The target is a stress-response A/B barrel domain-containing protein from Erysipelotrichaceae, possibly just one domain of it.

Target sequence: MIRHVVMWKLKEGVKVESIFPAFKQYLEETAMQMPGVKIDQLSAYPLTTSNMDMILVSTFSDEKQLANYQNHPTHQQATALLKGNVETRSCMDYEINIR

The binder is an antibody Fv with a heavy chain (HC) and a light chain (LC).

Starting sequences: VH: QVQLQQPGADLVRPGVSVKLSCKASGYTLTDYPMNWVKQRPGQGLEWIGMIKTDSGETRLSQKFKDKATLTVDKSSSTAYMQLSSPTSEDSAVYYCARTELGQPGFGYWGQGTLVTVSA VL: DIVLTQSPASLTVSLGQRATISCRASKSDISGLISLMEWYQQKPGQPPKLLIYRTSKLDSGIPARFSGSGSRTDFTLTINPVEADDVATYYCQQYQGLQYTFGGGTKLEIK

In silico complex, binder last:
């Protein structure tokens, strides 16, 4: 199984609350339409000790399902909300042995 | 040769729960979500809900949340929808339909089961 | 939440003419940039058949005389030219808010 972790920092002046509710909805909608996809955590509104604005923790049955998820048109609706609004994206994908 | 097989008809007594079946063949049931759609005679289509066939997670329309229960039996490659406490308003054709991968549409449909709730 | 309003409720055209069916969503997709709409054909006694997905993409085996367009709240299915085999009811569909919604349907008849 693959764990997919992504963090985003939004550009200065961009309000998380103007983006995150819709972003979350589209990611959940995509996961509901696909096998082998689970959103473990999707959060925003970080504590002041944070240097990032949003985090996704997700689990995929394999790398093929991760690619299929990212190419799904409903996922593209989510990433459309981020276009022009993200300063930094950090991602780590790694194997987990629970299955 | 993807097929979703449903019984053609089911005669149901009022108040007696009924469980409708949708047997998948020609593909692996757990690879695609399953949807259920109601159509009363001479009327339009109503989405009842969907089940993520690998996990069993469901989403129901608000109208059907207390009426329908969606399940799967992976060993028989069969999706089920149970109607609780049927009334004459539940008399309709009920379709199962598979969500396609890569887009939201329903590419394959069962032939439908005509449920008649005897008055 | 989302209501899909189709117009007209019924449409009568001559063979070889253009048929235009409208579907209006009560609100736009949240992204504002990518609009998704599906279209189905249903003949009496048969299940619906997918014609168009992602607003404008033909499903496999669907003739090119069917086309879809639109964005935000206004979507259109066009049949040009209309053939006798097109007598059916047509439905639009959208997935939003973890819900599927169908339009009320448009019945197409031939003069």
């Amino acid at each position: 199984m693959i764990r997919h972790v992504v963090m985003w920092k939004l550009k200065e002046g961009v309000k998380v609350e103007s983006i995150f509710p819709a972003f979350k909805q589209y990611l959940e909608e995509t996961a509901m339409q696909m096998p082998g996809v689970k959103i473990d955590q999707l959060s925003a509104y970080p504590l002041t000790t944070s240097n990032m604005d949003m985090i996704l923790v997700s689990t995929f049955s394999d790398e093929k399902q991760l690619a299929n998820y990212q190419n799904h048109p409903t996922h593209q609706q989510a990433t459309a909300l981020l276009k022009g609004n993200v300063e930094t994206r950090s991602c780590m994908d790694y194997e987990i042995n629970i299955r | 040769q993807v097929q979703l097989q449903q019984p053609g008809a089911d005669l149901v007594r009022p108040g007696v729960s009924v469980k409708l079946s949708c047997k998948a063949s020609g593909y692996t049931l757990t690879d695609y979500p399953m949807n259920w759609v109601k159509q009363r005679p001479g009327q339009g289509l109503e989405w009842i809900g969907m089940i993520k066939t690998d996990s069993g997670e469901t989403r129901l329309s608000q109208k059907f949340k207390d009426k329908a229960t969606l399940t799967v039996d992976k060993s028989s490659s069969t999706a089920y929808m149970q109607l609780s406490s049927p009334t004459s308003e539940d008399s309709a054709v009920y379709y199962c339909a598979r969500t396609e991968l890569g887009q939201p549409g329903f590419g394959y449909w069962g032939q439908g089961t005509l449920v008649t709730v005897s008055a | 939440d989302i209501v899909l309003t189709q117009s007209p409720a019924s449409l009568t055209v001559s063979l070889g003419q253009r048929a235009t069916i409208s579907c209006r969503a009560s609100k736009s997709d949240i992204s504002g940039l990518i609009s998704l709409m599906e279209w189905y054909q249903q003949k009496p006694g048969q299940p619906p058949k997918l014609l168009i997905y992602r607003t404008s993409k033909l499903d496999s085996g669907i003739p090119a005389r069917f086309s879809g367009s639109g964005s935000r709240t206004d979507f259109t299915l066009t049949i040009n030219p209309v053939e006798a085999d097109d007598v059916a009811t047509y439905y639009c569909q959208q997935y939003q808010g973890l819900q599927y919604t169908f339009g009320g349907g448009t019945k197409l008849e031939i003069k």

The site spans two helical stretches of the target, one around Y26 to Q33 and one around P73 to L81, plus the loop at P35. Residues are numbered sequentially along each chain, not by an antibody scheme. Binder residues carry HC or LC, and unmarked residues are the target's. Each mutant is compared with the parent, the best design so far. All structures and outcomes here are computed, and none has been tested experimentally.

Problem: Does HC D31→I leave predicted binding unchanged?

Solution: Yes, essentially, so the parent stays. Aspartate and isoleucine both only graze P35 from CDR-H1, which probably explains why trading a charge for a hydrocarbon matters so little.

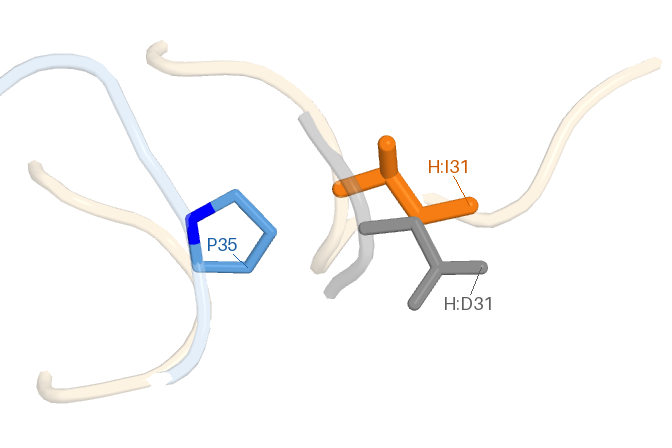
HC D31→I beside P35, with the old side chain gray, the new one orange and target residues blue. Only one of the repeated predictions is pictured each time, with dashes for its possible hydrogen bonds; a bond that most other predictions lack is treated as absent in the text.

Problem: Does LC I30→Y make a better or a worse binder in the model?

Solution: A worse one, and the edit is dropped. In CDR-L1, isoleucine rests against A22 and Y26 and hydrogen-bonds to Y26 through its backbone. Tyrosine keeps all this and adds packing and a hydrogen bond with Q25, so the contacts do not explain the decline.

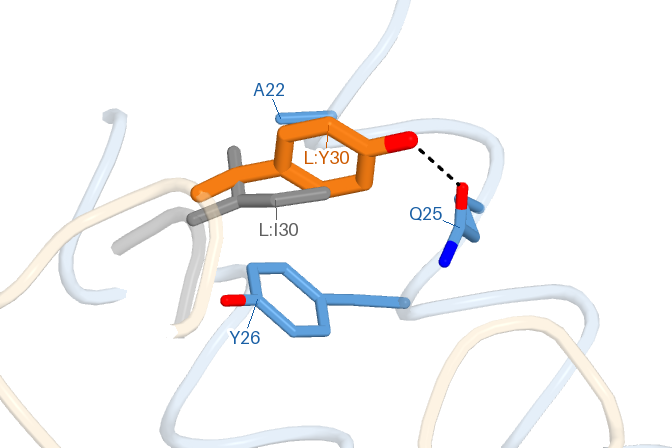
LC I30→Y with A22, Q25 and Y26.

Problem: What happens to predicted binding in the LC L98→F mutant?

Solution: It goes up, and this becomes the parent. Phenylalanine keeps leucine's packing on E29 and M32 and its backbone hydrogen bond to E29, and it also reaches E28. The broad ring in CDR-L3 plausibly covers more of the helix, including the nonpolar stems of the glutamates.

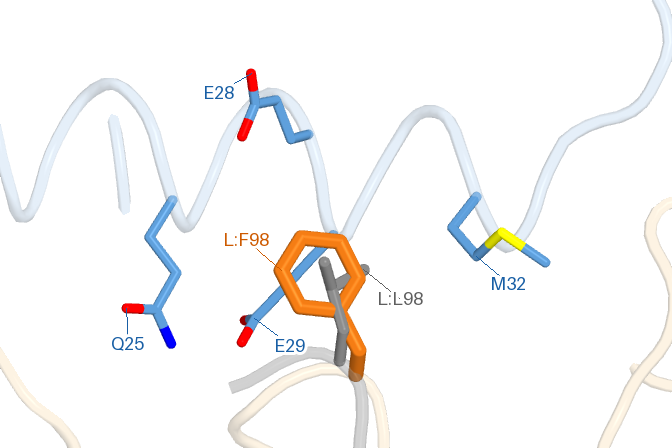
LC L98→F with Q25, E28, E29 and M32.

Problem: Do HC I51→P + LC I30→V + LC S31→V + LC L36→N leave predicted binding unchanged?

Solution: No, it goes down, and the set is discarded. LC V30 loses steady contact. LC V31 keeps the backbone bond to Y26 but packs on A22 instead of Y26 and L81. LC N36 only brushes P73, where leucine lay against P73 and Q77, and HC P51 gains just a faint touch of M32. Thinner CDR-L1 packing is a likely cause, though no edit is isolated.

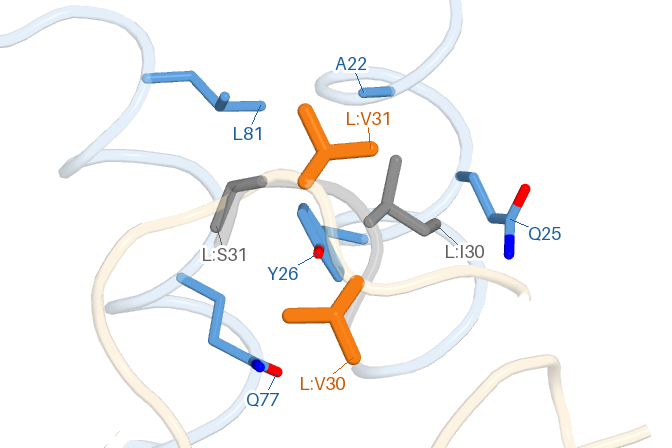
LC S31→V + LC I30→V with A22, Q25, Y26, Q77 and L81.

Problem: Is the modelled binder better or worse with HC D54→T + HC E57→F + HC T58→I + LC G97→Y?

Solution: Worse, so the parent stays. In CDR-H2, HC T54 hydrogen-bonds to the backbone of P35, whereas aspartate bonded to that of G36. HC F57 and HC I58 meet M32 much as their predecessors did, and LC Y97 adds packing on Q25. The shifted bond may matter, but the contacts show no clear culprit.

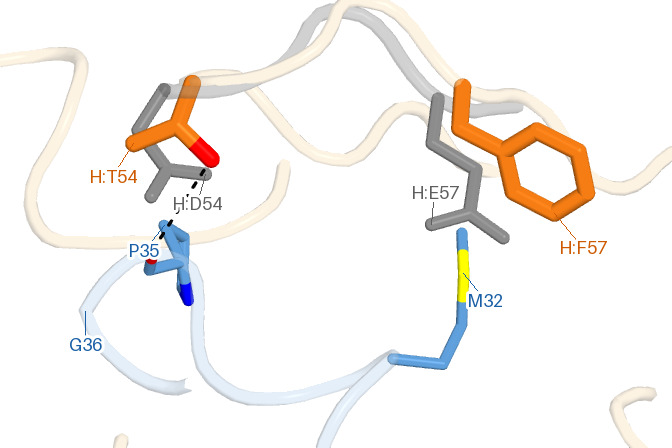
HC D54→T + HC E57→F with M32, P35 and G36.

Problem: What happens to predicted binding with LC S31→P?

Solution: It goes down, and the edit is dropped. Serine packs against Y26 and L81 and makes a backbone hydrogen bond to Y26. Proline holds no steady contact, and the backbone bond from LC I34 to Q77 goes too. Proline lacks an amide hydrogen and restricts the backbone, so it may reshape CDR-L1.

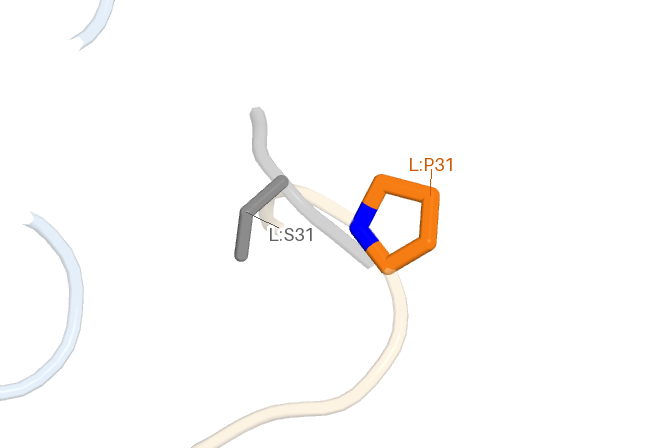
LC S31→P, with the old binder laid onto the new pose and no target residue close enough to draw.

Problem: Does LC S31→L leave predicted binding unchanged?

Solution: No, it falls, and serine stays. Leucine keeps L81 but loses both the packing and the bond with Y26. LC L36 also leaves Q77, although LC D29 gains a hydrogen bond there. This spot seems to suit a small residue that lets the loop sit close to Y26.

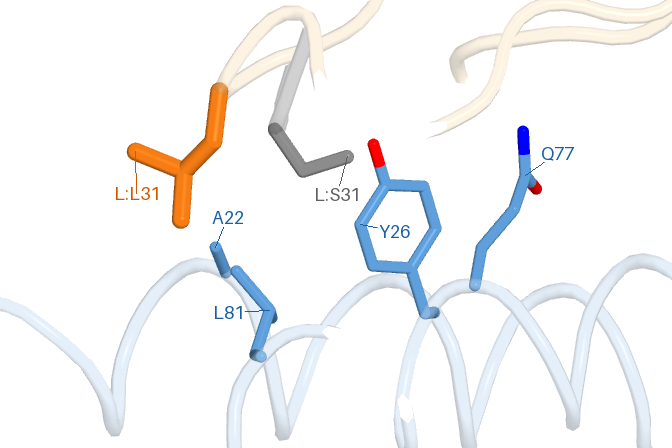
LC S31→L with A22, Y26, Q77 and L81.

Problem: Does HC P104→L make a better or a worse binder in the model?

Solution: A better one, and it becomes the parent. From CDR-H3, proline only skims Q33, H72 and P73, while leucine packs against all three. HC Q103 gains a backbone hydrogen bond to H72, and LC Y100 settles against Q33. The longer nonpolar side chain probably fills space between the two helical stretches.

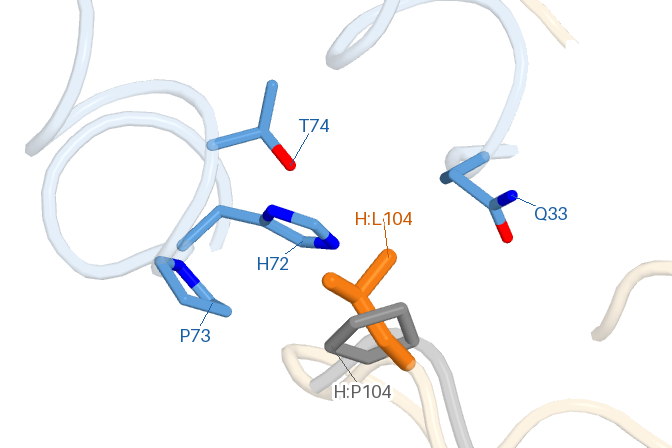
HC P104→L with Q33, H72, P73 and T74.

Problem: What happens to predicted binding with HC D54→K + HC R59→G + LC L36→F + LC R54→G?

Solution: It goes down, and none is kept. HC K54 loses the bond to G36 and only grazes P35 and S61. The glycines give up the arginines' packing, on M32 for HC R59 and on P73 for LC R54. LC F36 meets P73 and Q77 as leucine did. The losses probably outweigh the contacts gained by LC S31 and LC F98.

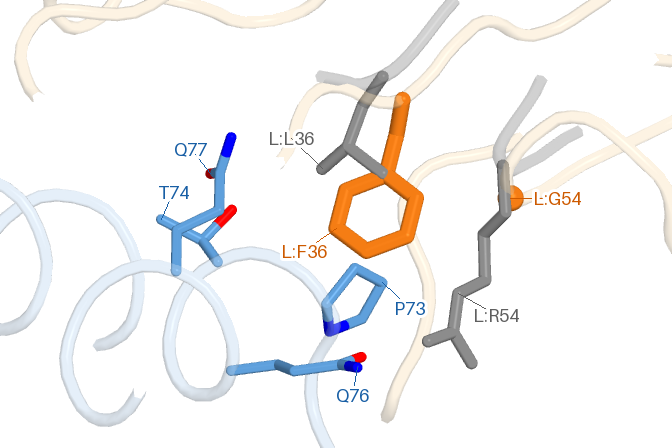
LC L36→F + LC R54→G with P73, T74, Q76 and Q77.

Problem: Do HC Q103→A + LC Y95→W + LC F98→Y + LC Y100→A leave predicted binding unchanged?

Solution: No, it drops sharply, and the parent stays. LC A100 loses tyrosine's hydrogen bond and packing with Q33. LC W95 still touches Q33 and bonds to E29, but no longer packs on E29 or bonds to its backbone. HC A103 and LC Y98 preserve the old contacts. A disturbed CDR-L3 grip on E29 and Q33 is a reasonable guess.

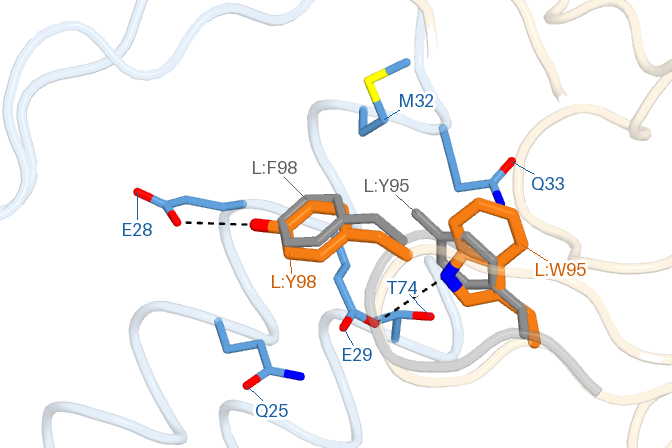
LC F98→Y + LC Y95→W with E28, E29, M32 and Q33.

Problem: Is the modelled binder better or worse with LC Y95→F?

Solution: Worse, so it is not kept. Without the hydroxyl, the hydrogen bond to the E29 backbone goes, though the ring still lies on E29 and Q33 and adds M32. The heavy chain gains contact with M34 but loses some with M32, Q33 and P35. In this parent, the lost bond and the rearrangement may both cost something.

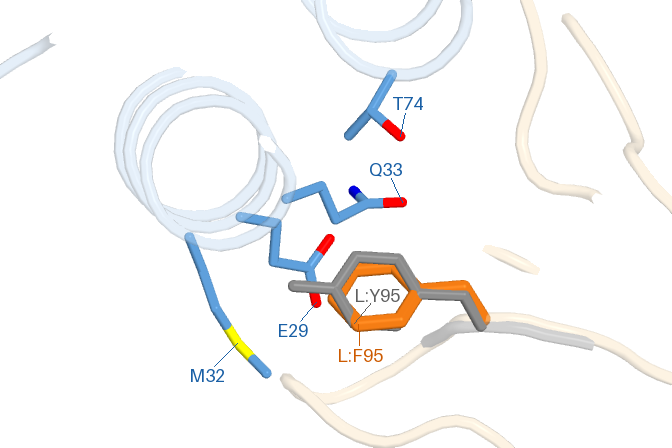
LC Y95→F with E29, M32, Q33 and T74.

Problem: What happens to predicted binding with LC I30→F?

Solution: It stays about level, and the parent is retained. Both residues pack on A22, Q25 and Y26 and keep the backbone bond to Y26. A ring evidently fits, hinting that tyrosine's hydroxyl was the earlier trouble, although the parent then was different.

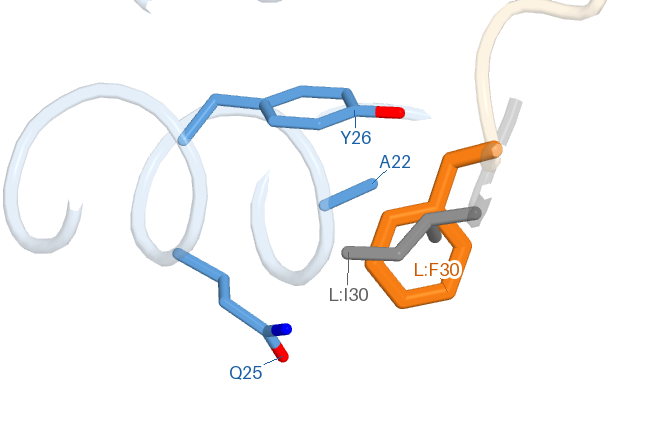
LC I30→F with A22, Q25 and Y26.

Problem: Do HC D31→Y + HC D54→M + HC G102→F + LC D29→A leave predicted binding unchanged?

Solution: No, it falls steeply, and the set is discarded. HC Y31 reaches D62, K64 and Q65, and HC F102 reaches N68, N71 and H72. However, HC M54 loses the bond to G36, LC A29 and LC I30 lose theirs to Y26, and HC L104 leaves Q33. New contacts at the rim apparently cannot replace these.

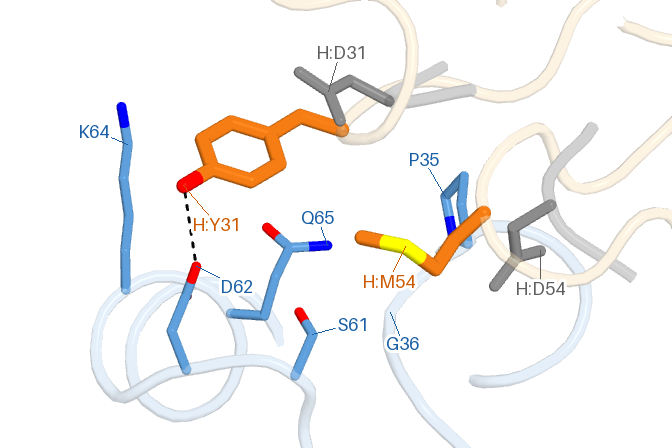
HC D54→M + HC D31→Y with P35, G36, D62, K64 and Q65.

Problem: Do HC K52→M + HC E57→I + LC D29→T + LC F98→Y make a better or a worse binder in the model?

Solution: A far worse one, so the parent stays. There, HC K52 bonds to the backbone of A31 and V37, HC E57 and LC F98 pack on M32, and LC D29 bonds to Y26. The mutant cannot be placed reliably on the target, so there are no trustworthy new contacts to compare.

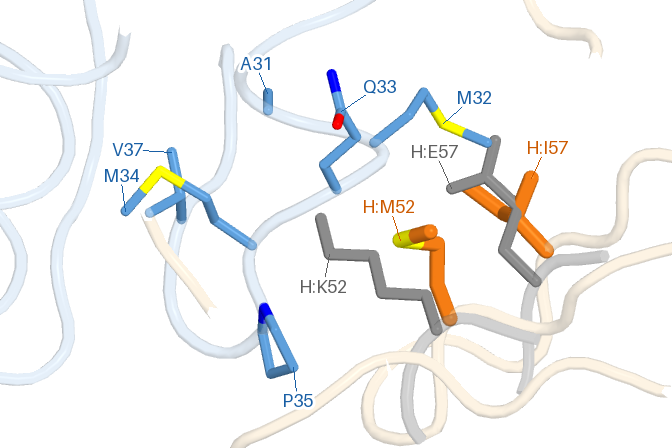
HC K52→M + HC E57→I with A31, M32, P35 and V37.

Problem: What happens to predicted binding with HC T99→P + HC G102→N + LC L33→V + LC Y95→F?

Solution: It goes up, and all four pass into the new parent. HC N102 packs on N68, where glycine only brushed H72 and P73. LC F95 loses the E29 backbone bond but reaches T74, as HC L104 now does. LC V33 keeps A80 and gives up L81, while HC P99 grazes Q33 as threonine did. HC Q103 and LC D29 lose their hydrogen bonds. Closer packing near N68 and T74 may compensate, but no edit can take sole credit, and LC Y95→F alone was unfavorable.

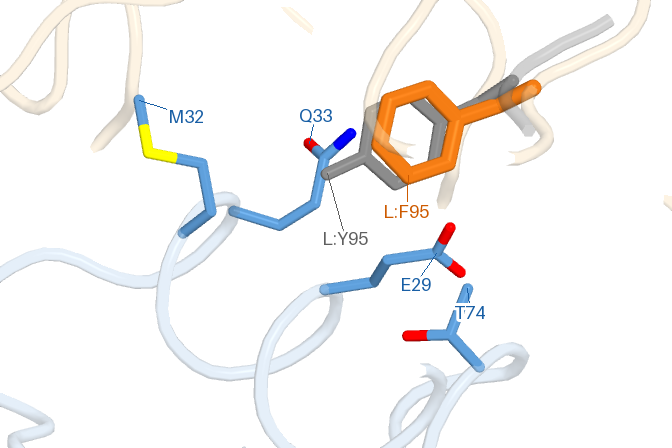
LC Y95→F with E29, M32, Q33 and T74.

Problem: Does HC K52→M leave predicted binding unchanged?

Solution: No, it goes down, and lysine stays. Methionine keeps the packing on M32 and P35 and adds M34, but cannot donate hydrogen bonds to the backbone of A31 and V37. Lysine's amino group likely suits the carbonyls exposed where the helix ends. Among other shifts, LC I30 loses its backbone bond to Y26.

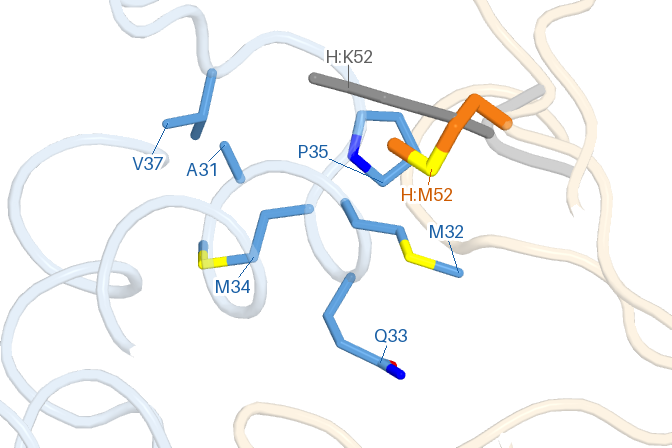
HC K52→M with A31, M32, M34, P35 and V37.

Problem: Is the modelled binder better or worse with HC D54→H + LC S31→Y + LC V33→L + LC F98→H?

Solution: Much worse, and none is kept. HC H54 loses the bond to G36, and the more polar LC H98 loses M32. LC Y31 trades Y26 and L81 for A22, and LC I30 also leaves Y26. LC L33 meets A80 as valine did. Weakening three parts of the interface at once probably explains the size of the drop.

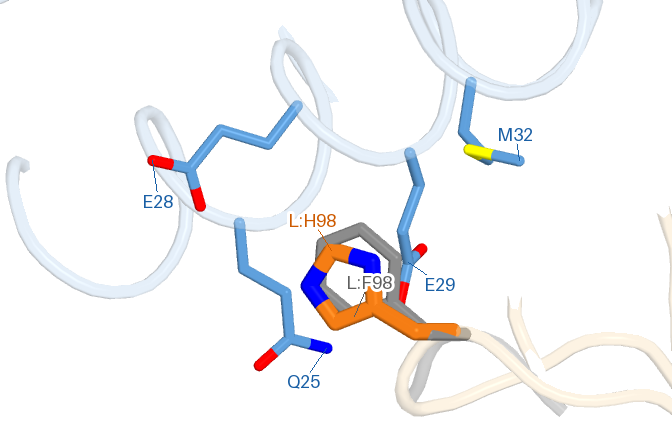
LC F98→H with Q25, E28, E29 and M32.

The best design carries HC T99→P + HC G102→N + HC P104→L + LC L33→V + LC Y95→F + LC L98→F. It is predicted to bind far better than the start, with a confidently modelled interface.

Final sequences: VH: QVQLQQPGADLVRPGVSVKLSCKASGYTLTDYPMNWVKQRPGQGLEWIGMIKTDSGETRLSQKFKDKATLTVDKSSSTAYMQLSSPTSEDSAVYYCARPELNQLGFGYWGQGTLVTVSA VL: DIVLTQSPASLTVSLGQRATISCRASKSDISGVISLMEWYQQKPGQPPKLLIYRTSKLDSGIPARFSGSGSRTDFTLTINPVEADDVATYYCQQFQGFQYTFGGGTKLEIK

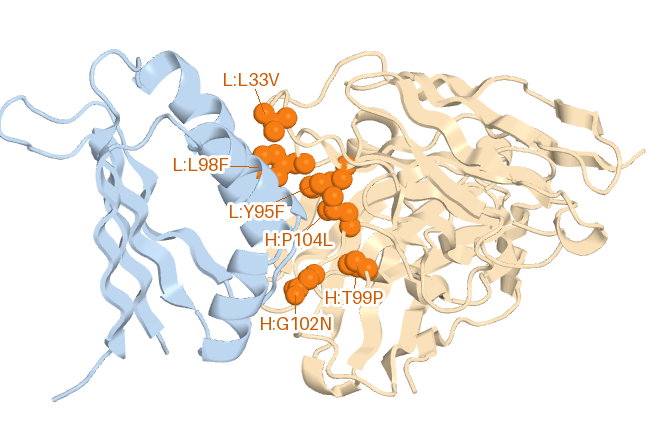
The final complex, with the target pale blue, the binder pale orange and side chains that differ from the start as orange spheres.

The predictions favor fuller nonpolar packing in two places: phenylalanine at LC 98 over E28, E29 and M32, and leucine at HC 104 against Q33, H72, P73 and T74. They favor lysine at HC 52, bonding to the backbone of A31 and V37, and a small serine at LC 31 beside Y26 and L81. LC 30 accepts isoleucine or phenylalanine, while phenylalanine at LC 95 is favored only alongside its companion edits.

Evidence from combined edits, which is less certain, supports keeping HC D54 for its bond to G36, LC Y100 for Q33, and side chains long enough to pack at HC 59, LC 36 and LC 54. The predictions argue against proline or bulk at LC 31, tyrosine at LC 30, methionine at HC 52, and extra rim contacts that come at the expense of the hydrogen bonds to Y26 and the backbone around P35.